Side-chain changes in a nanobody directed at an actinomycete DNA-binding protein

The target, a DNA-binding protein from Actinomycetes, posed a problem of mixed chemistry. At the site addressed here, helical leucines and a methionine lay among small hydroxyl side chains and positively charged lysines and arginines. Covering nonpolar surface is generally favorable, but stripping water from its polar neighbors carries a cost.

Target sequence: MTTTVIARKWHTTAEVAQMLGYGLSKTKMLVLTGEIRSIKDGRNRRILPRWVDEYVERLAREAEEQWSA

Starting nanobody (VHH): QVQLVESGGGMVQPGGSLRLSCAASGFTISSYDMSWVRRAPGKGPEWVSTIDGRLGSIDYADSVKGRFTISRDNAKNTLYLQMNSLKPEDTALYYCAKLGLGPDDDDDYWGQGTQVTVSS

This is the structural model for those sequences.
């Protein structure tokens, strides 16, 4: 008997908060402002893993610019 | 039923200060996370600050840290944003937001906004 685990293709806002180490409310605001890209499917927000990566990479670039200034 | 009314915006020179107010009705502000968001001309919305309703924990966007202070007066059911050392890039329509308790945004509410213009 094989147990199958279905890997989710989308993250929820709550999962993204956990991934970033942020509070849920901060993460909700970043998603609502579009600073973290998402799509809305009915009542649910869906976030691709790469959209979280894009946000993190943007923060890193901004920090690196501060170090070089 | 839920209503958020922002005020206190205006025109100010760079280096100046303003205090924004957000009068809330239809809910108790200390029971919910409250945020400030701004929208500059021709740009998308930008998160500014959040105060945690239960714990009172506060967080700011990096662009405003050290210059802006979020606070609330629970007796007046009012949220505040003290803005110091204002810069032209702070020019925006400022909204307050009530955040619902869950991760979905159906229970989030926004005010109509108050305009802040920083120019010499």
């Amino acid at each position: 008997m094989t147990t199958t685990v279905i890997a989710r293709k989308w993250h929820t806002t709550a999962e993204v908060a956990q991934m970033l180490g942020y509070g849920l409310s901060k993460t909700k605001m970043l998603v609502l402002t579009g600073e973290i890209r998402s799509i809305k499917d009915g009542r649910n927000r869906r976030i691709l893993p790469r959209w979280v990566d894009e946000y993190v990479e943007r923060l890193a670039r901004e920090a690196e610019e501060q170090w070089s200034a | 039923q839920v209503q958020l009314v922002e005020s206190g915006g205006g025109m100010v020179q760079p280096g100046g200060s303003l205090r924004l107010s957000c009068a809330a009705s239809g809910f108790t502000i200390s029971s919910y996370d409250m945020s400030w968001v701004r929208r500059a001309p021709g740009k998308g919305p930008e998160w500014v600050s959040t105060i945690d309703g239960r714990l009172g924990s506060i967080d700011y966007a990096d662009s405003v840290k050290g210059r802006f202070t979020i606070s609330r007066d629970n007796a007046k059911n009012t949220l505040y944003l003290q803005m110091n050392s204002l810069k032209p890039e702070d020019t925006a329509l400022y909204y307050c937001a009530k955040l619902g308790l869950g991760p979905d945004d159906d229970d989030d509410y926004w005010g109509q906004g108050t305009q802040v213009t920083v120019s010499s």

The structures and effects on binding below are a prediction model's estimates, presumably reasonable but never measured. Residues are numbered sequentially along each chain, not by an antibody convention. Each trial mutated the binder and was compared with the parent sequence, the best design up to that point. Mutations were carried forward only where stated.

(1) D33Q changed a CDR1 aspartate that lay against target S25 and hydrogen-bonded to it. The mutation was predicted to render the binder less potent. The variant could not be placed reliably on the target, so its contacts were unknown. Glutamine is longer and uncharged, and either difference may have mattered.

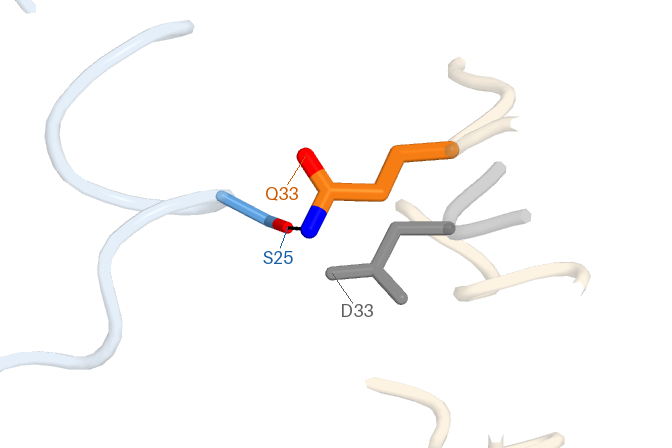
D33Q near target S25, with the old side chain in gray, the new one in orange and the target in blue. In every panel, a dashed line is a polar contact in that particular model; only those that persist from model to model count as bonds in the text.

(2) G102L/D106P/D108E altered CDR3, where the G102 backbone hydrogen-bonded to target K28, and D106 and D108 formed salt bridges with target R43 and K28, respectively. The variant showed essentially unchanged predicted binding. L102 kept the backbone bond, P106 had no consistent partner, and E108 rested against target L32. New packing may have offset the lost salt bridges.

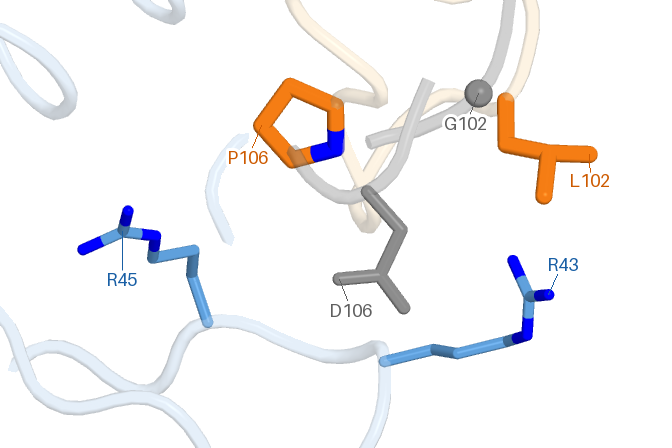
D106P and G102L with target R43 and R45, the old binder superimposed on the new pose.

(3) D59W/G102Y/P103Q replaced a CDR2 aspartate paired with target K26, the glycine bonded to target K28, and a proline touching target L24. Predicted affinity was compromised. No dependable arrangement of the complex emerged, and the lost charge could not be separated from the added bulk as a cause.

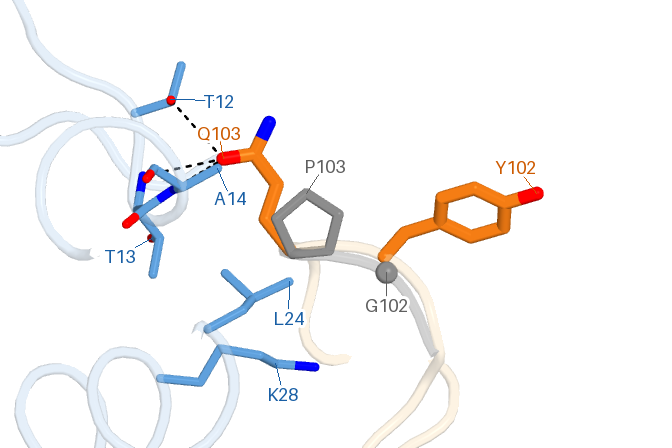
P103Q and G102Y with target T12, T13, A14, L24 and K28.

(4) L99R exchanged a CDR3 leucine that lay against target S25 and M29. Next to the parent sequence, the variant was predicted to bind worse. Its placement was uncertain, but a positive charge was plausibly ill suited to a partly nonpolar patch beside target K28.

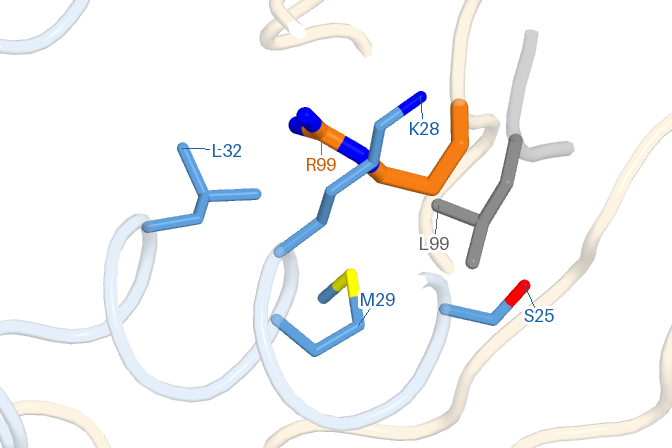
L99R with target S25, K28, M29 and L32.

(5) D33L put a nonpolar side chain in place of the hydrogen-bond partner of target S25. In the model, it rendered the binder less potent and left the binding geometry unresolved. Since neither glutamine nor leucine could substitute, this position probably depended on a short, acidic side chain.

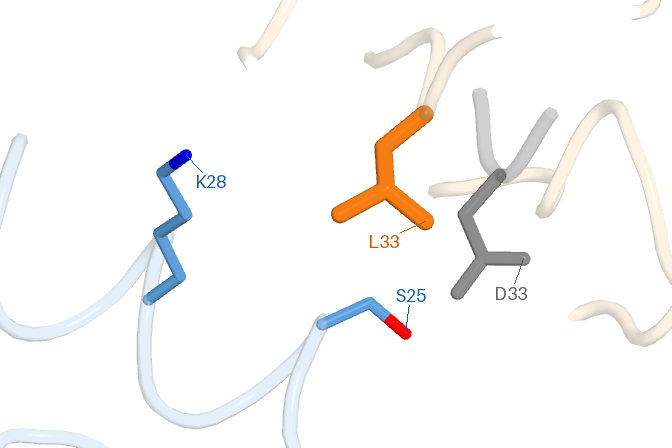
D33L with target S25 and K28.

(6) D108G removed the CDR3 side chain that formed a salt bridge with target K28. The variant showed better predicted binding and became the parent sequence. G108 only grazed target L32, but nearby contacts shifted: binder D105 gained a backbone hydrogen bond to target K28 as D104 lost one, and binder D106 bonded to target T13. Framework V37 also met target T33. Glycine's flexibility may have let the loop settle more favorably.

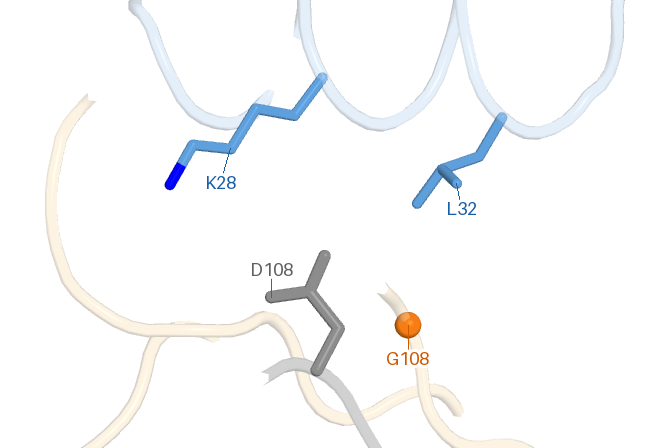
D108G with target K28 and L32.

(7) L99V/P103I/D106Y changed three CDR3 residues. L99 had touched target S25 and M29, P103 had skimmed target A14, L24 and K28, and D106 had bonded to target T13 and paired with R45. Predicted affinity improved, and all three mutations were carried forward. V99 contacted target L32, and I103 target L24. Y106 kept the hydrogen bond while lying against target T13, K28, L32 and R45, and binder D105 gained a salt bridge with target R43. Broader packing probably helped, although this trial could not apportion the credit.

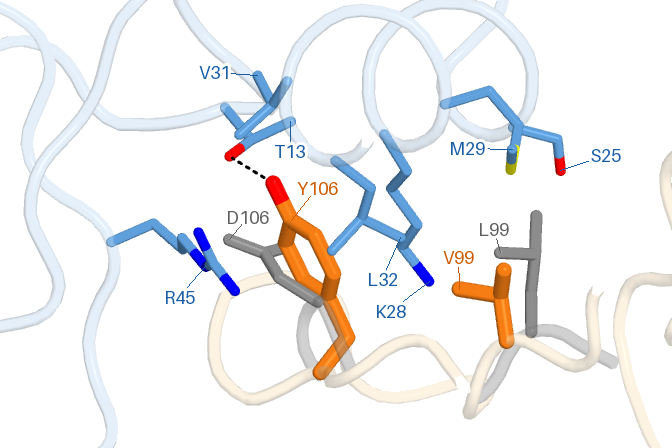
D106Y and L99V with target T13, S25, K28, M29, L32 and R45.

(8) G100N added a side chain to a CDR3 residue whose backbone hydrogen-bonded to target K28. Next to the parent sequence, the variant was computed to bind better, and it became the new parent. N100 made the same backbone bond and no new contact, so the contacts did not explain the gain. Asparagine may have restricted the loop's motion.

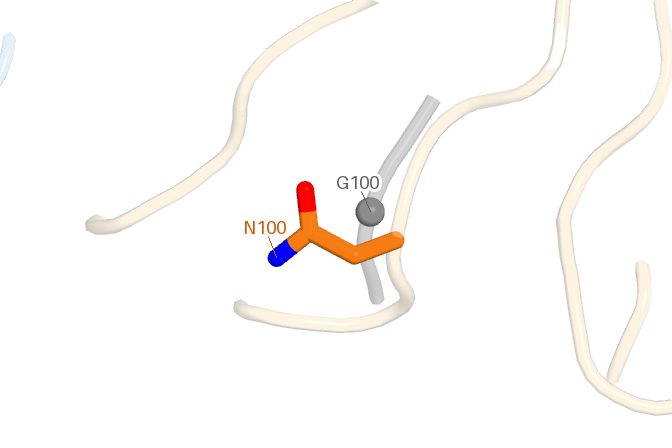
G100N in the binder, with no target residue near enough to be drawn.

(9) T50M lengthened a CDR2 residue that sat against target S25. The mutation was predicted to render the binder less potent, even though M50 reached both S25 and K26 of the target. The larger, more flexible side chain may have fitted this space less comfortably than threonine.

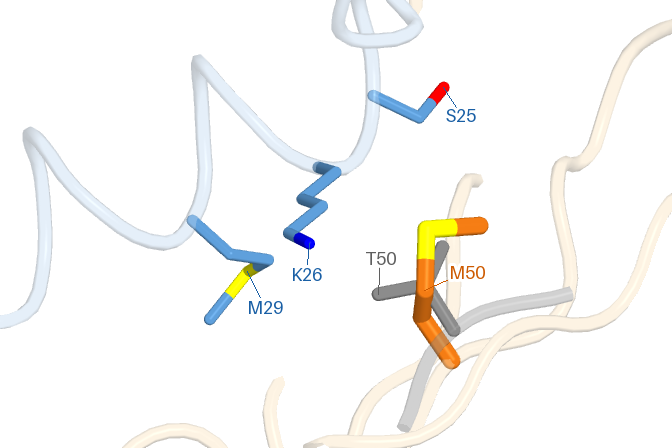
T50M with target S25, K26 and M29.

(10) L101Y introduced an aromatic ring at a CDR3 position in marginal contact with target K28. The variant showed poorer predicted binding. Y101 found no lasting partner, and neighboring N100 lost its backbone bond to target K28. That loss may have outweighed new contacts from binder D104 to target R45 and from binder Y106 to target V31.

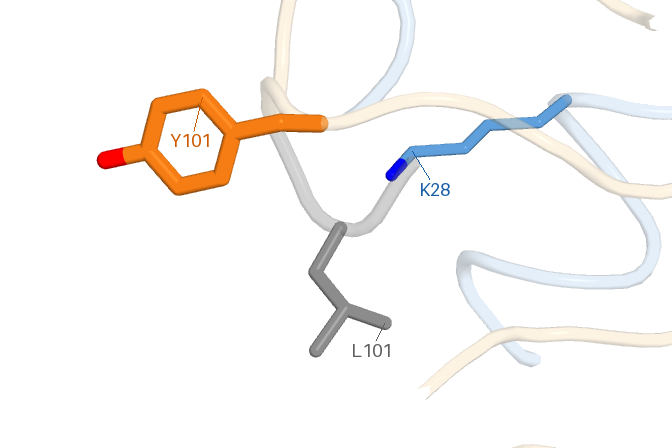
L101Y with target K28.

(11) R54V/D104P/Y106D replaced a CDR2 arginine with no regular target contact, an aspartate resting on target T12, and the tyrosine spanning target T13, K28, L32 and R45. Predicted affinity was severely compromised. V54 remained unengaged, P104 met target R43, and D106 made only a backbone bond to target K28. Loss of the ring's packing was a likely contributor, though it was not isolated here.

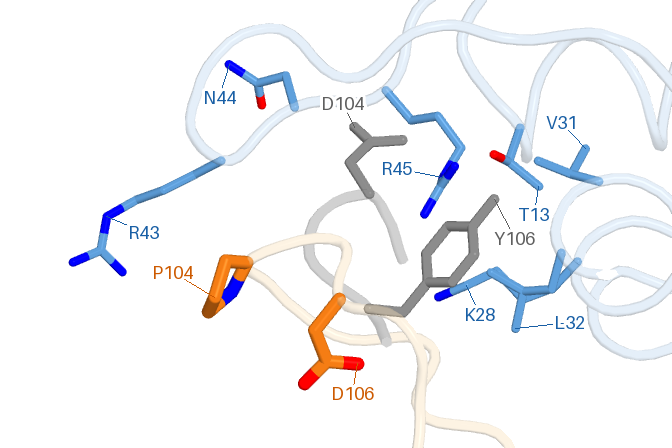
Y106D and D104P with target T13, K28, L32, R43 and R45.

(12) D59E extended a CDR2 aspartate that, in this parent sequence, only brushed target K26. The variant was predicted to bind about equally well and was not retained. E59 lay against that lysine, while binder D104 lost its contact with target T12. Either acid appeared acceptable here.

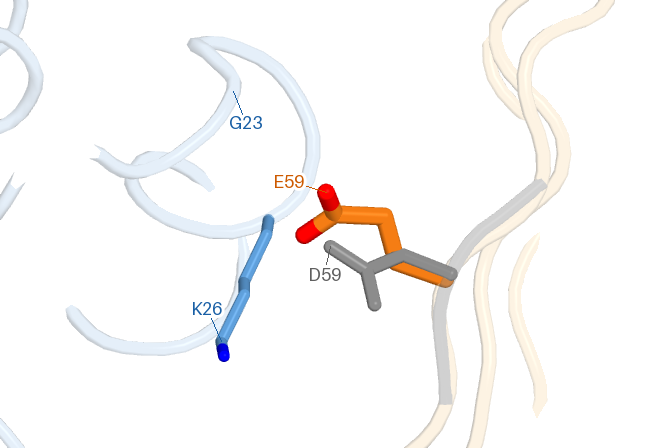
D59E with target G23 and K26.

(13) Y106D alone restored the original aspartate in place of the ring that contacted target T13, K28, L32 and R45. In the model, it rendered the binder far less potent. D106 held no stable contact, and binder V99 and I103 lost their packing with target L32 and L24. The tyrosine probably anchored the loop, since its ring can cover both leucine and the hydrocarbon stems of basic side chains.

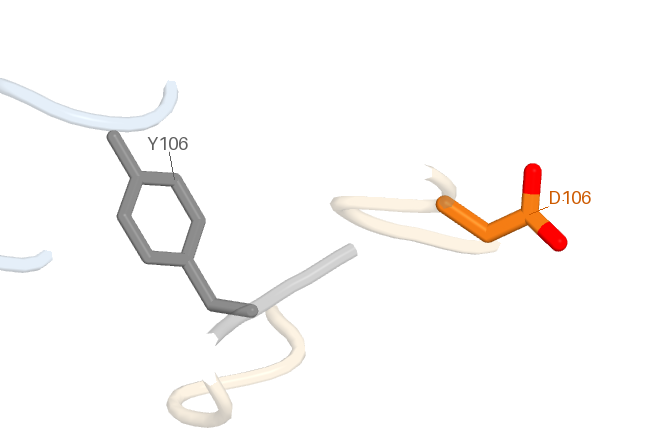
Y106D, with the old binder superimposed on the new pose and no target residue near enough to be drawn.

(14) V99D placed an acid where valine touched target L32. The variant showed much poorer predicted binding. D99 formed a hydrogen bond to target S25 and a salt bridge with K28, but binder G102 lost its backbone bond and I103 left target L24. Together with L99R, this suggested that burying either charge here cost more than polar contacts could repay.

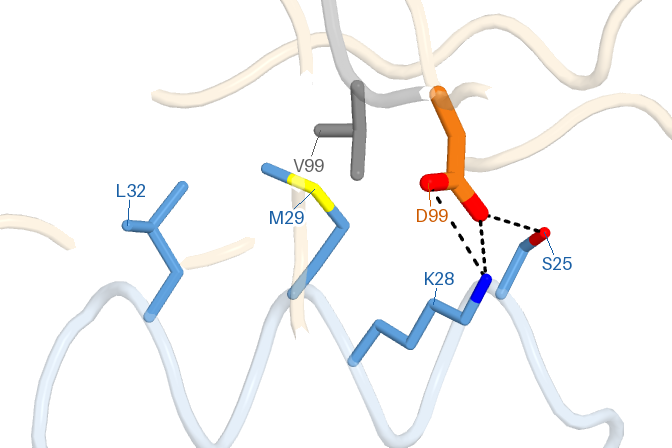
V99D with target S25, K28, M29 and L32.

(15) D104V substituted a branched, nonpolar residue for the CDR3 aspartate adjoining target T12. Computed affinity was severely compromised, and no trustworthy pose was obtained. The modest original contact did not explain so large an effect. Aspartate may have supported the loop's shape or complemented the target's positive charge.

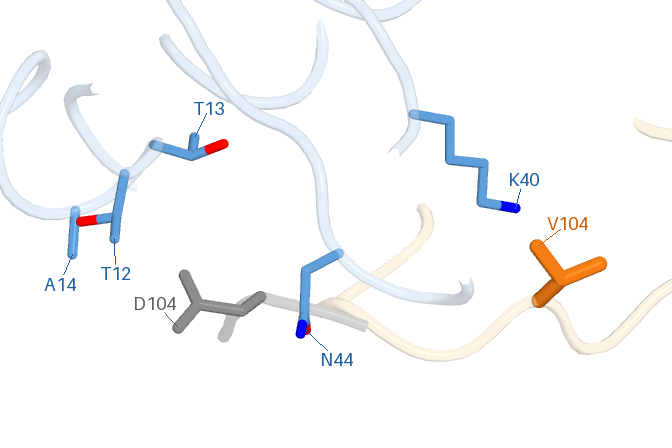
D104V with target T12, T13, A14, K40 and N44, the variant superimposed on the earlier design's pose.

(16) S35M/D104T/Y106S changed a CDR1 serine touching target M29, the aspartate beside target T12, and the tyrosine bonded to target T13. Next to the parent sequence, the variant was predicted to bind far worse, and its contacts could not be assigned. The result agreed with the single mutations at binder positions 104 and 106, leaving the effect of S35M unknown.

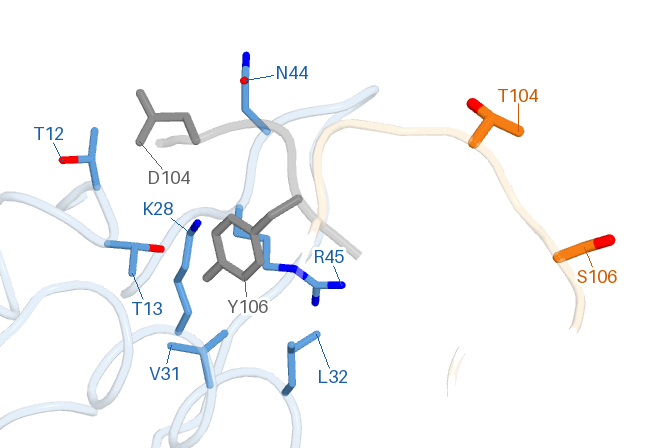
Y106S and D104T with target T12, T13, K28, L32 and R45, the variant superimposed on the earlier design's pose.

(17) D105G/Y106D/G108D replaced the salt-bridge partner of target R43, the tyrosine lying across target T13, K28, L32 and R45, and the glycine near target L32. The mutations were predicted to render the binder far less potent. Neither G105 nor D106 engaged the target consistently, although D108 regained its salt bridge with target K28 and touched L32. Removing the tyrosine could have been enough, so the roles of the other two mutations remained unclear.

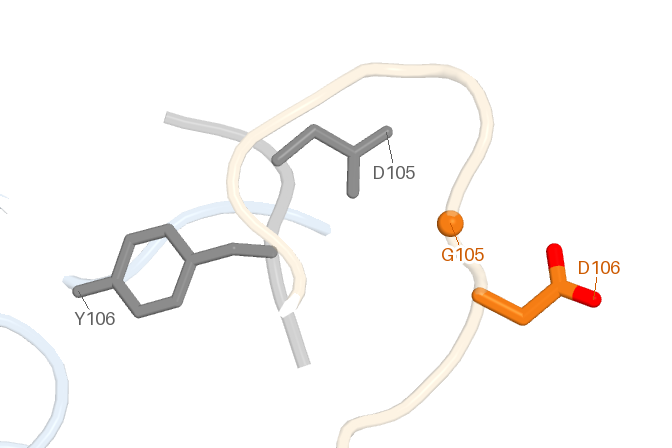
Y106D and D105G, with the old binder superimposed on the new pose and no target residue near enough to be drawn.

(18) I103P returned proline to the CDR3 position where isoleucine contacted target L24. The variant showed about the same predicted binding, and the parent sequence was kept. P103 made only glancing contact with target T13 and L24, while binder D52 gained packing against target S25. Isoleucine therefore seemed to have contributed little to the gain in trial 7.

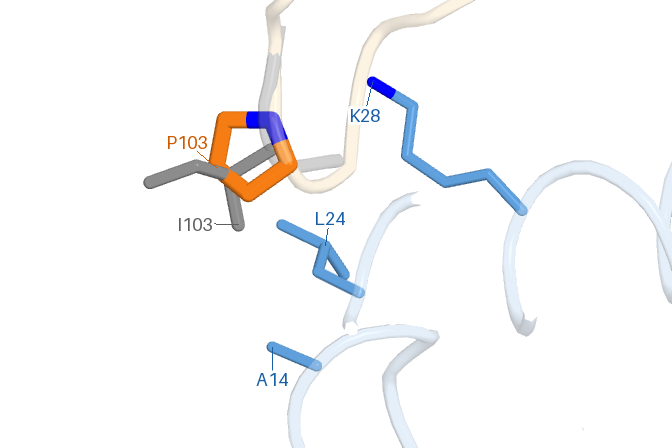
I103P with target A14, L24 and K28.

The best design overall came from trial 8 and carried L99V/G100N/P103I/D106Y/D108G. It was predicted to bind far better than the starting nanobody, with moderate confidence in the modelled interface.

Final sequence: QVQLVESGGGMVQPGGSLRLSCAASGFTISSYDMSWVRRAPGKGPEWVSTIDGRLGSIDYADSVKGRFTISRDNAKNTLYLQMNSLKPEDTALYYCAKVNLGIDDYDGYWGQGTQVTVSS

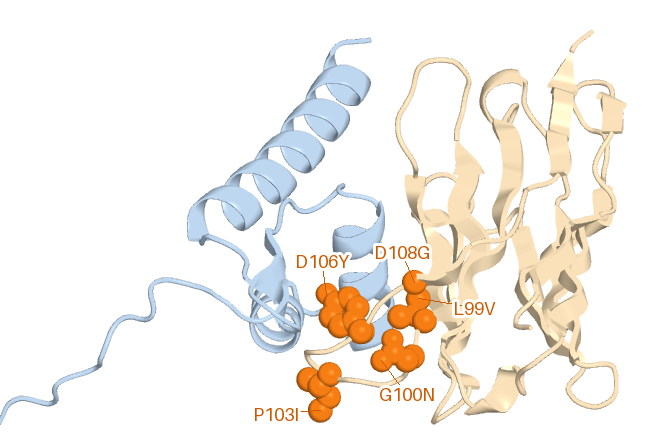
The whole final complex, with the target in pale blue, the binder in pale orange and side chains that differ from the start as orange spheres.

The predictions favored a binder that covered the target's nonpolar helical surface and placed polar groups around it. Binder S35 and framework V37, P45, W47 and W110 together covered target K26, M29, L30 and T33, although none was mutated alone. In CDR3, the clearest preferences were for tyrosine at 106, combining broad packing with a hydrogen bond, and an aliphatic residue at 99. Asparagine was preferred to glycine at 100, and glycine to aspartate at 108, in a loop whose backbone held target K28 through N100 and G102.

Among the binder's acids, the predictions favored aspartate at 104 and at 33, where it engaged target S25 and K28. Binder D105 paired with target R43, and D107 with target K40 and R45, but their individual worth was untested. Binder position 59 accepted either acid, and 103 either isoleucine or proline. The changes to avoid for predicted affinity were a charge at 99, larger side chains at 50 or 101, and the loss of D33, D104 or Y106. A direct salt bridge to target K28, whether from binder position 99 or 108, was no assurance of better predicted binding.